The target is a type II toxin-antitoxin system RelE/ParE family toxin from Bilophila.

Target sequence, possibly a single domain: MSADQYYKVNWLRLALRDMREIATYIAQDSPKAGKAVVERIWQEGQRLCSLADRGRPGRVPGTRELVLDGLPYFLAYRVKGRTVQILRVIHTSRQWPLQ

Starting nanobody, numbered sequentially along the chain: QVQLQESGGGLVQPGGSLRLSCAASGSISMFLTAGWYRQDPGKGRELVALIFSSGSAAYAGSVKGRFTISRDNAKNTVYLEMSSLKPEDTAVYYCNAFYMDKDFGFDFFWGQGTQVTVSS

Predicted complex (target, then binder):
Amino acid sequence: MSADQYYKVNWLRLALRDMREIATYIAQDSPKAGKAVVERIWQEGQRLCSLADRGRPGRVPGTRELVLDGLPYFLAYRVKGRTVQILRVIHTSRQWPLQ
Amino acid sequence: QVQLQESGGGLVQPGGSLRLSCAASGSISMFLTAGWYRQDPGKGRELVALIFSSGSAAYAGSVKGRFTISRDNAKNTVYLEMSSLKPEDTAVYYCNAFYMDKDFGFDFFWGQGTQVTVSS
């Protein structure tokens, strides 16, 4: 990956909290699995630096959604200037948008 | 608590080589992203290189082909191999890293910096 990527990827505080909650839940059965899921979610989100349009138009106007293949999660994000802002990490079975 | 400590800086002649190290200590579960930045006096910090948890790397155009970033996850250490050094590479070099701690918390940390001086 080149340093001249077109977008900075910024994980907002709520998205980081979502990842912590997911990892903590999974780690109850397997700490190794908890670490692996965070690594996978992080890597997929970082790829948006060069593929910001990869997600589909989101259920919330102004956002996009990236379904994470092989995982029951999607990323809700938006593009603001040259920054991808990752807003949330959401289980695909959960009702979205939330209140 | 996580601390980052850089080492390996120094004085070197043009065309020479240096290896910088950034060792992390504290309650670390894993690196997510780590990088090297540099700063000239009176200017802001500029990105030199990034390494991701996957092992993929990205470089500033001015150092591509001359610098190599790498990591050793077992030692929680990130390296910058610098070759074909030029006077323009003179700067204080800082590492930073984005970590997951053992409680699945996430945070950025900066090192204290190490001076690299390229002078004949």
């Amino acid at each position: 990956m080149s340093a001249d990527q077109y977008y900075k990827v910024n994980w907002l505080r709520l998205a980081l909290r979502d990842m912590r909650e997911i990892a903590t839940y999974i780690a109850q059965d397997s700490p190794k699995a908890g670490k692996a899921v965070v690594e996978r979610i992080w890597q997929e989100g970082q790829r948006l630096c060069s593929l910001a349009d990869r997600g589909r138009p989101g259920r919330v106007p102004g956002t996009r959604e990236l379904v994470l293949d092989g995982l029951p999660y999607f990323l809700a994000y938006r593009v603001k200037g040259r920054t991808v802002q990752i807003l949330r990490v959401i289980h695909t079975s959960r009702q979205w948008p939330l209140q | 608590q996580v601390q980052l400590q850089e080492s390996g800086g120094g004085l070197v002649q043009p065309g020479g080589s240096l290896r910088l190290s950034c060792a992390a200590s504290g309650s670390i579960s894993m690196f997510l992203t780590a990088g090297w930045y540099r700063q000239d006096p009176g200017k802001g910090r500029e990105l030199v290189a990034l390494i991701f948890s996957s092992g993929s790397a990205a470089y500033a155009g001015s150092v591509k082909g001359r610098f190599t970033i790498s990591r050793d996850n077992a030692k929680n250490t990130v390296y910058l191999e610098m070759s074909s050094l030029k006077p323009e590479d003179t700067a204080v070099y800082y590492c930073n890293a984005f970590y997951m701690d053992k409680d699945f918390g996430f945070d950025f940390f900066w090192g204290q910096g190490t001076q690299v001086t390229v002078s004949s």

None of these binders has been made or tested, so all structures and effects on binding are predictions.

## Candidate 1: D103R

The starting design is the first reference. D103R reverses the charge of its CDR3 residue Asp103, which grazes the target's Arg20. Predicted affinity is lower, and the complex cannot be modelled reliably. Repulsion between the two arginines is a plausible cause.

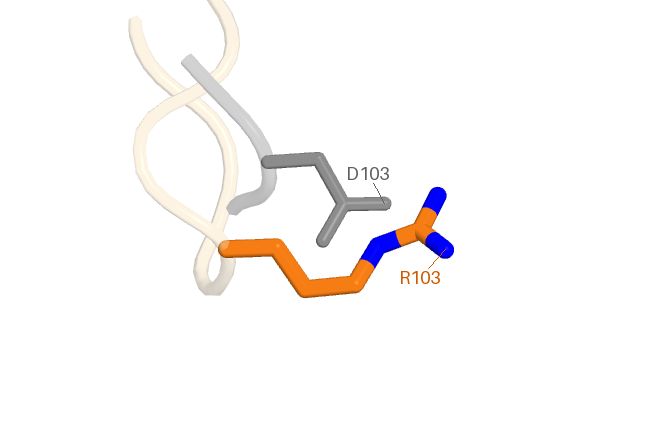
D103R, with the old side chain gray and the new one orange; target residues, blue in these views, are too distant to appear here. These views use one predicted model apiece and draw its polar contacts as dashes; some don't hold up in repeat predictions, and the text doesn't count them.

## Candidate 2: F52H/S53Q/G105R

In CDR2, Phe52 brushes the target's Gln46, while Ser53 rests on its Glu39 and hydrogen-bonds to its Gln43. Gly105 in CDR3 lightly touches the target's Arg20. The combination is computed to be unfavorable, with no dependable pose. A longer residue at 53 may disrupt the hydrogen bond, or Arg105 may repel Arg20.

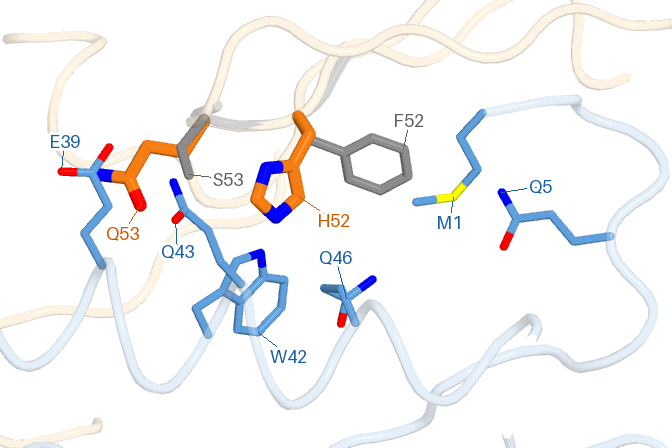
F52H and S53Q with target residues Glu39, Trp42, Gln43 and Gln46.

## Candidate 3: S29K

Ser29 in CDR1 makes marginal contact with the target's Lys35. With lysine in its place, predicted affinity is lower and the binder's placement is uncertain. As in the first candidate, the likely problem is a new positive charge beside an existing one.

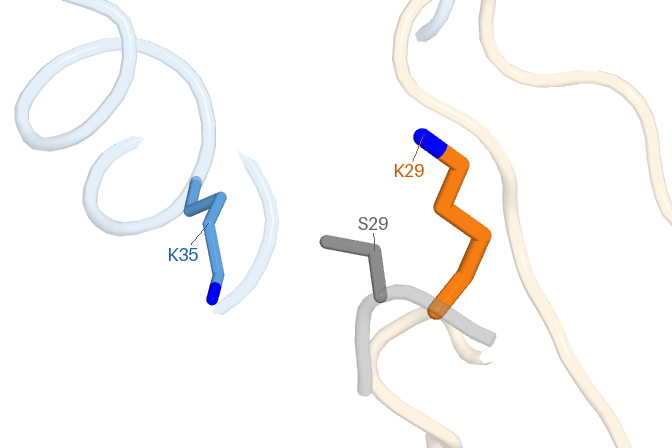
S29K with the target's Lys35.

## Candidate 4: L32V/F52I

Both edits introduce smaller, beta-branched side chains: at CDR1's Leu32, which packs against the target's Trp42, and at Phe52, near its Gln46. The pair is computed to be unfavorable and yields no reliable structure. Valine may be too short to cover the tryptophan, though either edit could be responsible.

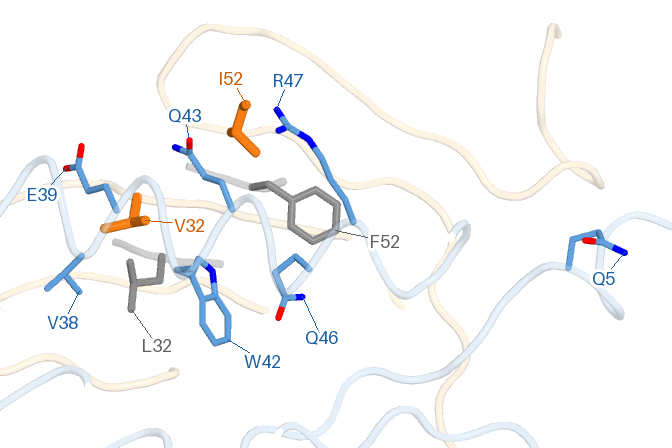
L32V and F52I with target residues including Val38, Trp42 and Gln46.

## Candidate 5: F98L/F106Y

These CDR3 phenylalanines lie on a largely hydrophobic surface. Phe98 contacts the target's Leu16 and Trp42, and Phe106 its Leu16, Met19, Arg20 and Val38. Predicted affinity is lower, and the pose is unresolved. Losing a ring at 98 or burying a hydroxyl at 106 could each be costly.

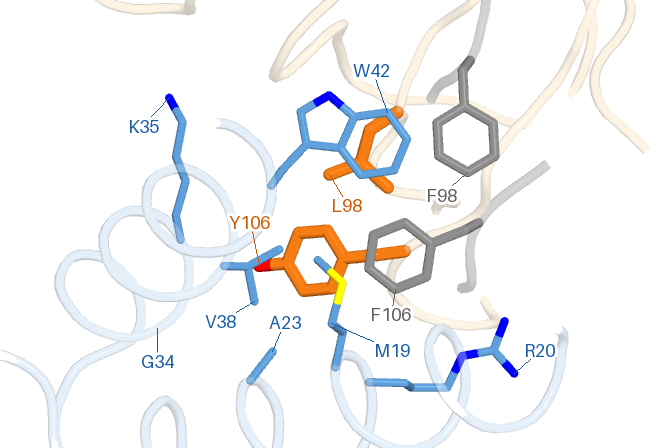
F106Y and F98L with target residues including Met19, Arg20, Val38 and Trp42.

## Candidate 6: M30W/F52T

Met30 in CDR1 lies against the target's Val38 and Glu39, and Phe52 skims its Gln46. Enlarging the first while shrinking the second is computed to be unfavorable. No trustworthy pose emerges, but a rigid tryptophan may not fit where flexible methionine does.

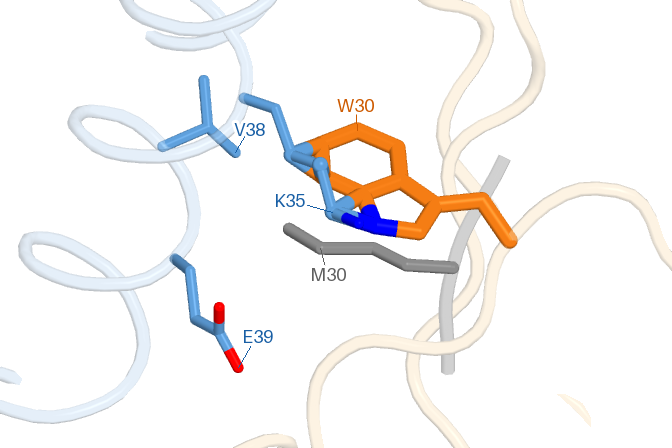
M30W with the target's Lys35, Val38 and Glu39.

## Candidate 7: S53E/S54R/F98W

Ser53 contacts the target's Glu39 and Gln43, Ser54 its Gln43, and Phe98 its Leu16 and Trp42. Making all three larger gives lower predicted affinity and an uncertain arrangement. Crowding is one possibility, and Glu53 would also bring a negative charge close to Glu39.

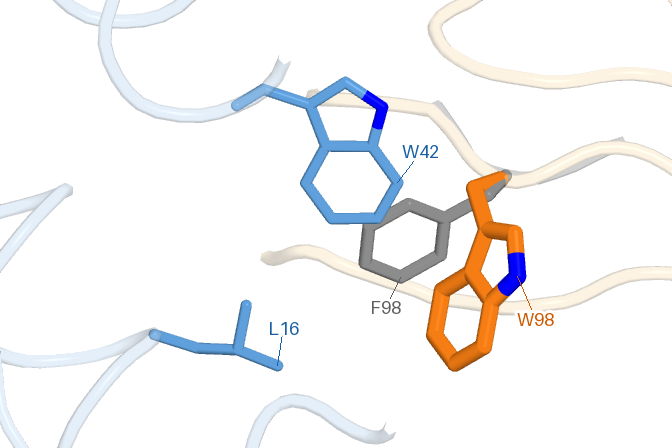
F98W with the target's Leu16 and Trp42.

## Candidate 8: D103E/F106L

Asp103, at the fringe of the target's Arg20, is lengthened. Phe106, seated on the target's Leu16, Met19, Arg20 and Val38, loses its ring. Together the edits are computed to be unfavorable. Each preserves charge or hydrophobicity, and without a dependable pose the cause stays open.

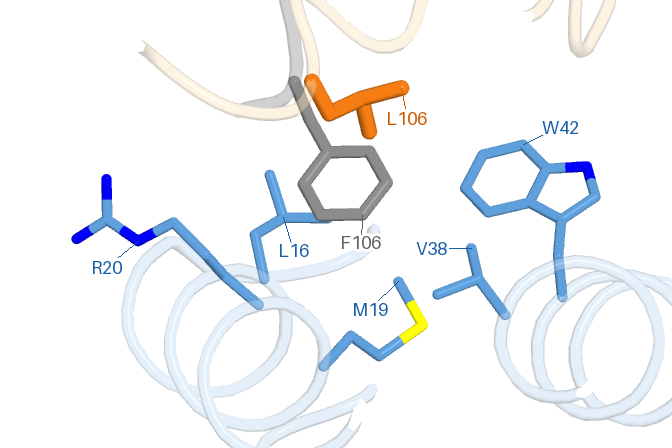
F106L with the target's Leu16, Met19, Arg20, Val38 and Trp42.

## Candidate 9: A57M/A58L/M100Q

In CDR2, Ala57 has no lasting target contact and Ala58 just reaches the target's Met1. Met100 in CDR3 packs against the target's Lys35 and Val38. Predicted affinity is lower, with the pose poorly defined. Polar glutamine may suit Val38 less well than methionine, although its effect is not isolated.

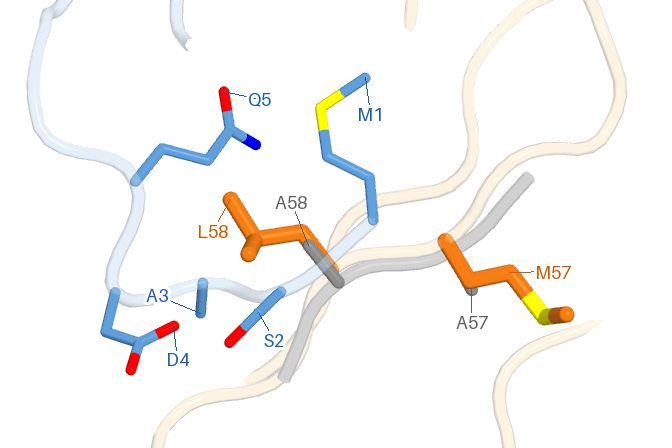
A58L and A57M beside the target's N-terminal residues, Met1 to Gln5.

## Candidate 10: L32A/A58Q

L32A trims a side chain resting on the target's Trp42, while A58Q extends one that brushes its Met1. This pairing is computed to be unfavorable and has no reliable pose. It is the second loss involving a shortened Leu32, suggesting that its reach matters.

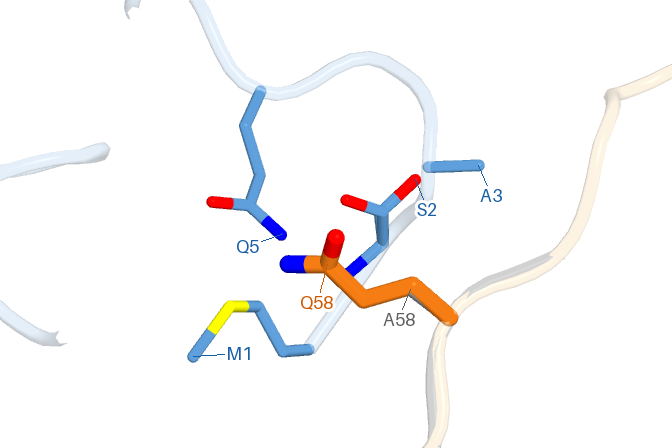
A58Q with the target's Met1, Ser2, Ala3 and Gln5.

## Candidate 11: T33N/S56N/G105Y

Thr33 in CDR1 hydrogen-bonds to the target's Trp42, Ser56 in CDR2 has no stable contact, and Gly105 lightly touches the target's Arg20. Predicted affinity is higher, and this candidate becomes the reference.

Asn33 keeps the hydrogen bond and also packs on Trp42, Asn56 stays free, and Tyr105 lies against Arg20. Elsewhere, the binder's Ser29 gains a backbone hydrogen bond to the target's Lys35, Met30 packs on that lysine, and Phe104 reaches the target's Gly34. Aromatic rings pair well with arginine, so Tyr105 may help, but the three edits share the credit.

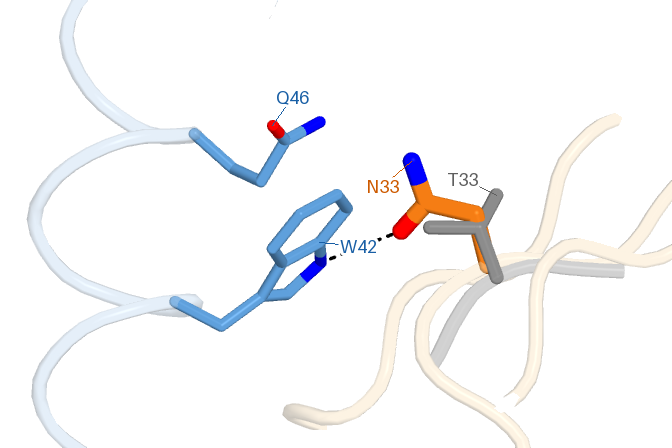
T33N with the target's Trp42 and Gln46.

## Candidate 12: M30L/F106I

In the new reference, Met30 contacts the target's Lys35, Val38 and Glu39, and Phe106 its Leu16, Met19 and Val38. Predicted affinity is much lower, and the binder cannot be placed with confidence. Reshaping two residues around Val38 at once may remove too much packing.

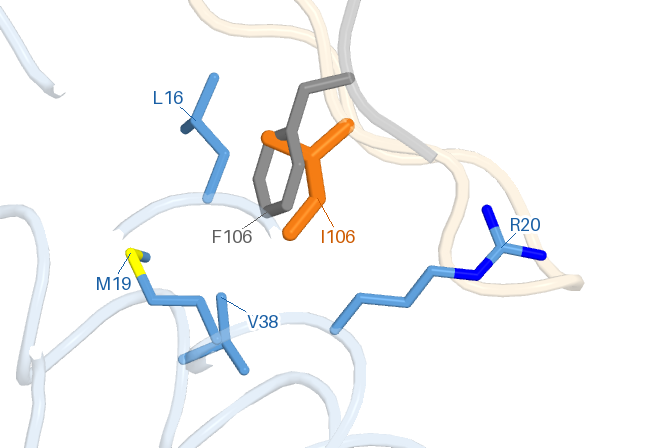
F106I with the target's Leu16, Met19, Arg20 and Val38.

## Candidate 13: M100L/F106I

The same edit to Phe106 is now paired with one at Met100, which rests on the target's Lys35 and Val38. This combination is computed to be favorable and becomes the reference.

The pose shifts. Leu100 keeps both contacts, while Ile106 moves onto the target's Trp42. The binder's Phe52 now packs on the target's Gln43 and Gln46, and Ser53 hydrogen-bonds to its Glu39. Lost are the Ser29 bond to Lys35, the Met30 contact with Val38 and the Phe98 contact with Leu16. The effect of F106I appears to depend on its neighbors, which here may permit a better overall fit.

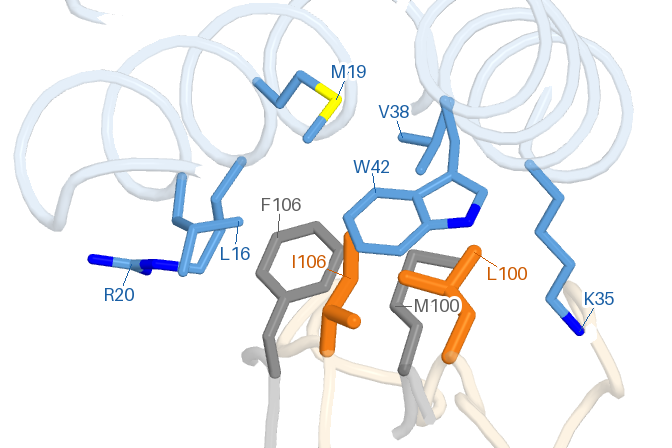
F106I and M100L with target residues including Leu16, Lys35, Val38 and Trp42.

## Candidate 14: N56Q/F98L

Asn56 now grazes the target's Gln43 and Arg47, and Phe98 packs on its Trp42. The edits are computed to be strongly unfavorable, leaving no credible pose. Every replacement of Phe98 so far accompanies a loss, hinting that its ring suits Trp42, though it is never edited alone.

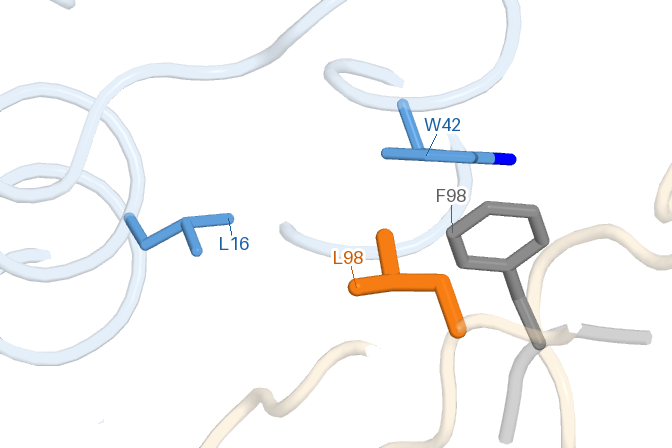
F98L with the target's Leu16 and Trp42.

## Candidate 15: S53G/L100I/D103P

Ser53 hydrogen-bonds to the target's Glu39, Leu100 packs on its Lys35 and Val38, and Asp103 is at the edge of its Arg20. Predicted affinity is far lower, and the pose is uncertain. Glycine removes the hydroxyl, isoleucine branches closer to the backbone, and proline constrains CDR3, so any of them could contribute.

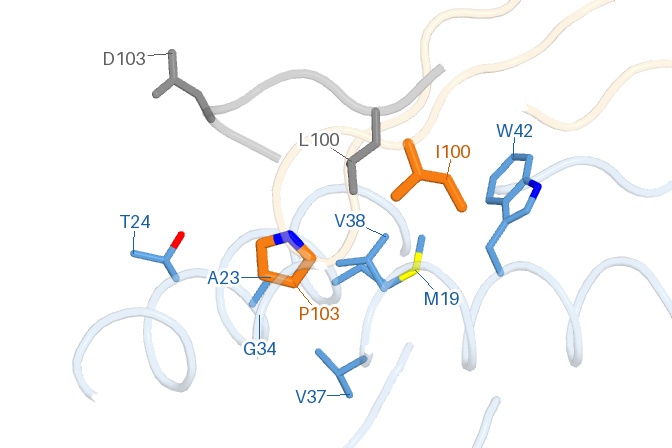
L100I and D103P with target residues including Ala23, Thr24, Gly34 and Val38.

## Candidate 16: A57T/D107H

Neither Ala57 in CDR2 nor Asp107 in CDR3 holds a steady contact with the target. Predicted affinity is higher, and both edits join the reference. The new residues also stay clear of the target, so contacts do not explain the gain.

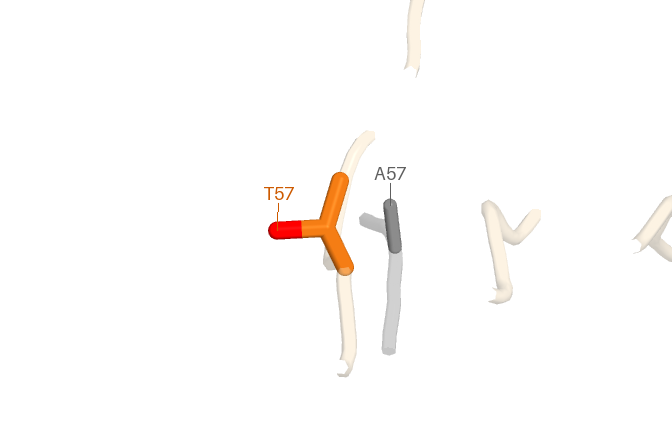
A57T, with no target residue near enough to show.

## Candidate 17: M30L/A58L

Met30 now packs on the target's Lys35 and Glu39, while Ala58 has no stable contact. The pair is computed to be favorable and is carried forward.

Leu30 loses its contacts, but Leu58 packs on the target's Arg47 and Cys49. The binder's Leu32 picks up the target's Val38, and Ser53 trades its hydrogen bond with Glu39 for packing. The new hydrophobic contact at 58 may outweigh these losses. Both edits appeared in earlier unfavorable candidates, so the shifted pose or different accompanying edits probably matter.

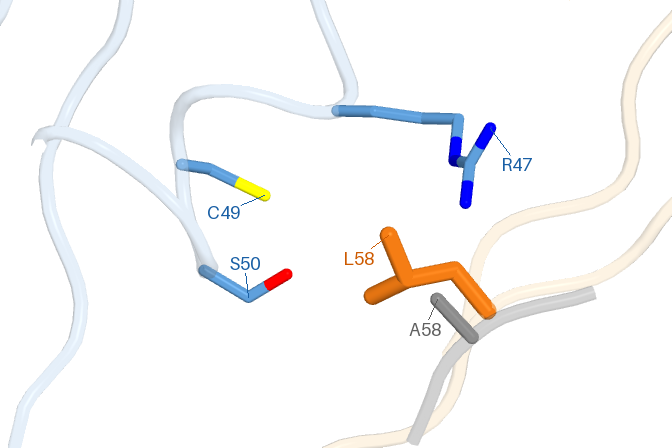
A58L with the target's Arg47, Cys49 and Ser50.

## Candidate 18: F108E

Phe108, at the end of CDR3, makes no sustained target contact. With glutamate there, predicted affinity is higher, and the reference is updated. Glu108 also remains off the target, while the binder's Tyr59 gains a backbone hydrogen bond to the target's Tyr6. The benefit seems indirect, and the contacts do not show how it arises.

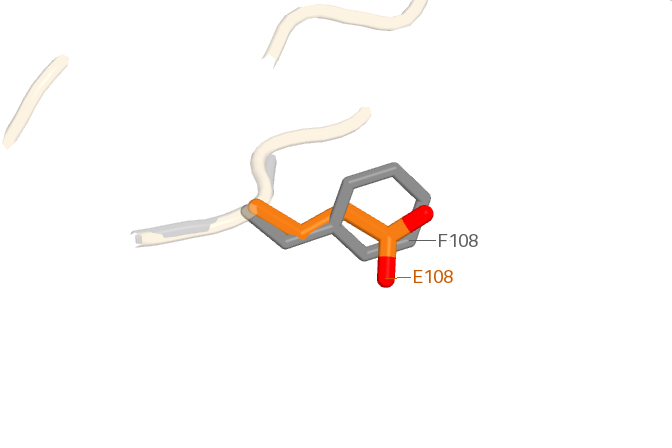
F108E, with no target residue within drawing distance.

## Candidate 19: N33S/Y105D

Asn33 hydrogen-bonds to the target's Trp42, and Tyr105 packs on its Arg20. Predicted affinity is essentially unchanged, so the reference stays. Ser33 preserves the hydrogen bond, and Asp105 forms a salt bridge with Arg20. These may be equivalent ways to engage the same residues, or the two effects may cancel.

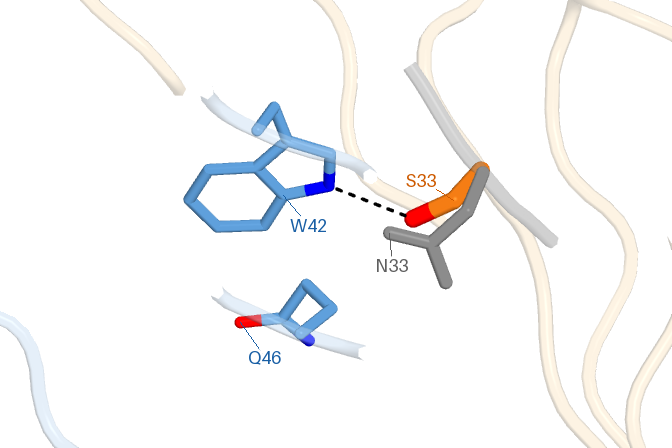
N33S with the target's Trp42 and Gln46.

## What the predictions favor

Candidate 18 is the best design, with a confidently modelled interface and much higher predicted affinity than the start. It carries M30L/T33N/S56N/A57T/A58L/M100L/G105Y/F106I/D107H/F108E.

Final sequence: QVQLQESGGGLVQPGGSLRLSCAASGSISLFLNAGWYRQDPGKGRELVALIFSSGNTLYAGSVKGRFTISRDNAKNTVYLEMSSLKPEDTAVYYCNAFYLDKDFYIHEFWGQGTQVTVSS

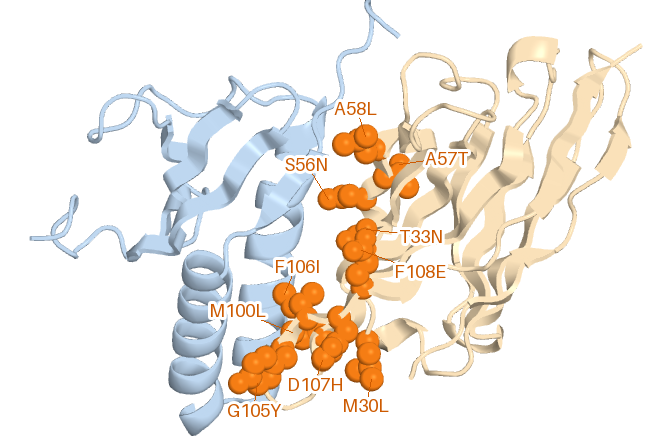
The final complex, with the target pale blue, the binder pale orange and the changed side chains as orange spheres.

The predictions favor hydrophobic cover for the target's helical Trp42 and Val38. The binder's Leu32, Phe98 and Ile106 pack on the tryptophan, Leu32 and Leu100 cover the valine, and a small polar residue at 33 hydrogen-bonds to Trp42. The unedited Phe104 spans the target's Arg20, Ala23, Thr24, Ala27 and Gly34, while position 105 can meet Arg20 with either an aromatic ring or a carboxylate.

In CDR2, the favored pattern is small serines at 53 and 54 against the target's Glu39 and Gln43, flanked by larger hydrophobic residues: Phe52 on its Gln43, Gln46 and Arg47, and Leu58 on its Arg47 and Cys49. The target's Tyr6, in a loop, packs against the binder's Leu47 and forms backbone hydrogen bonds with Tyr59 and Gly61.

The clearest thing to avoid is added positive charge near the target's Arg20 or Lys35. Shortening Leu32 or replacing Phe52, Ser53 or Phe98 also goes with lower predicted affinity, though only in combined edits. Positions 30, 58 and 106 are best judged in context, since the same edit at each appears in both favorable and unfavorable candidates.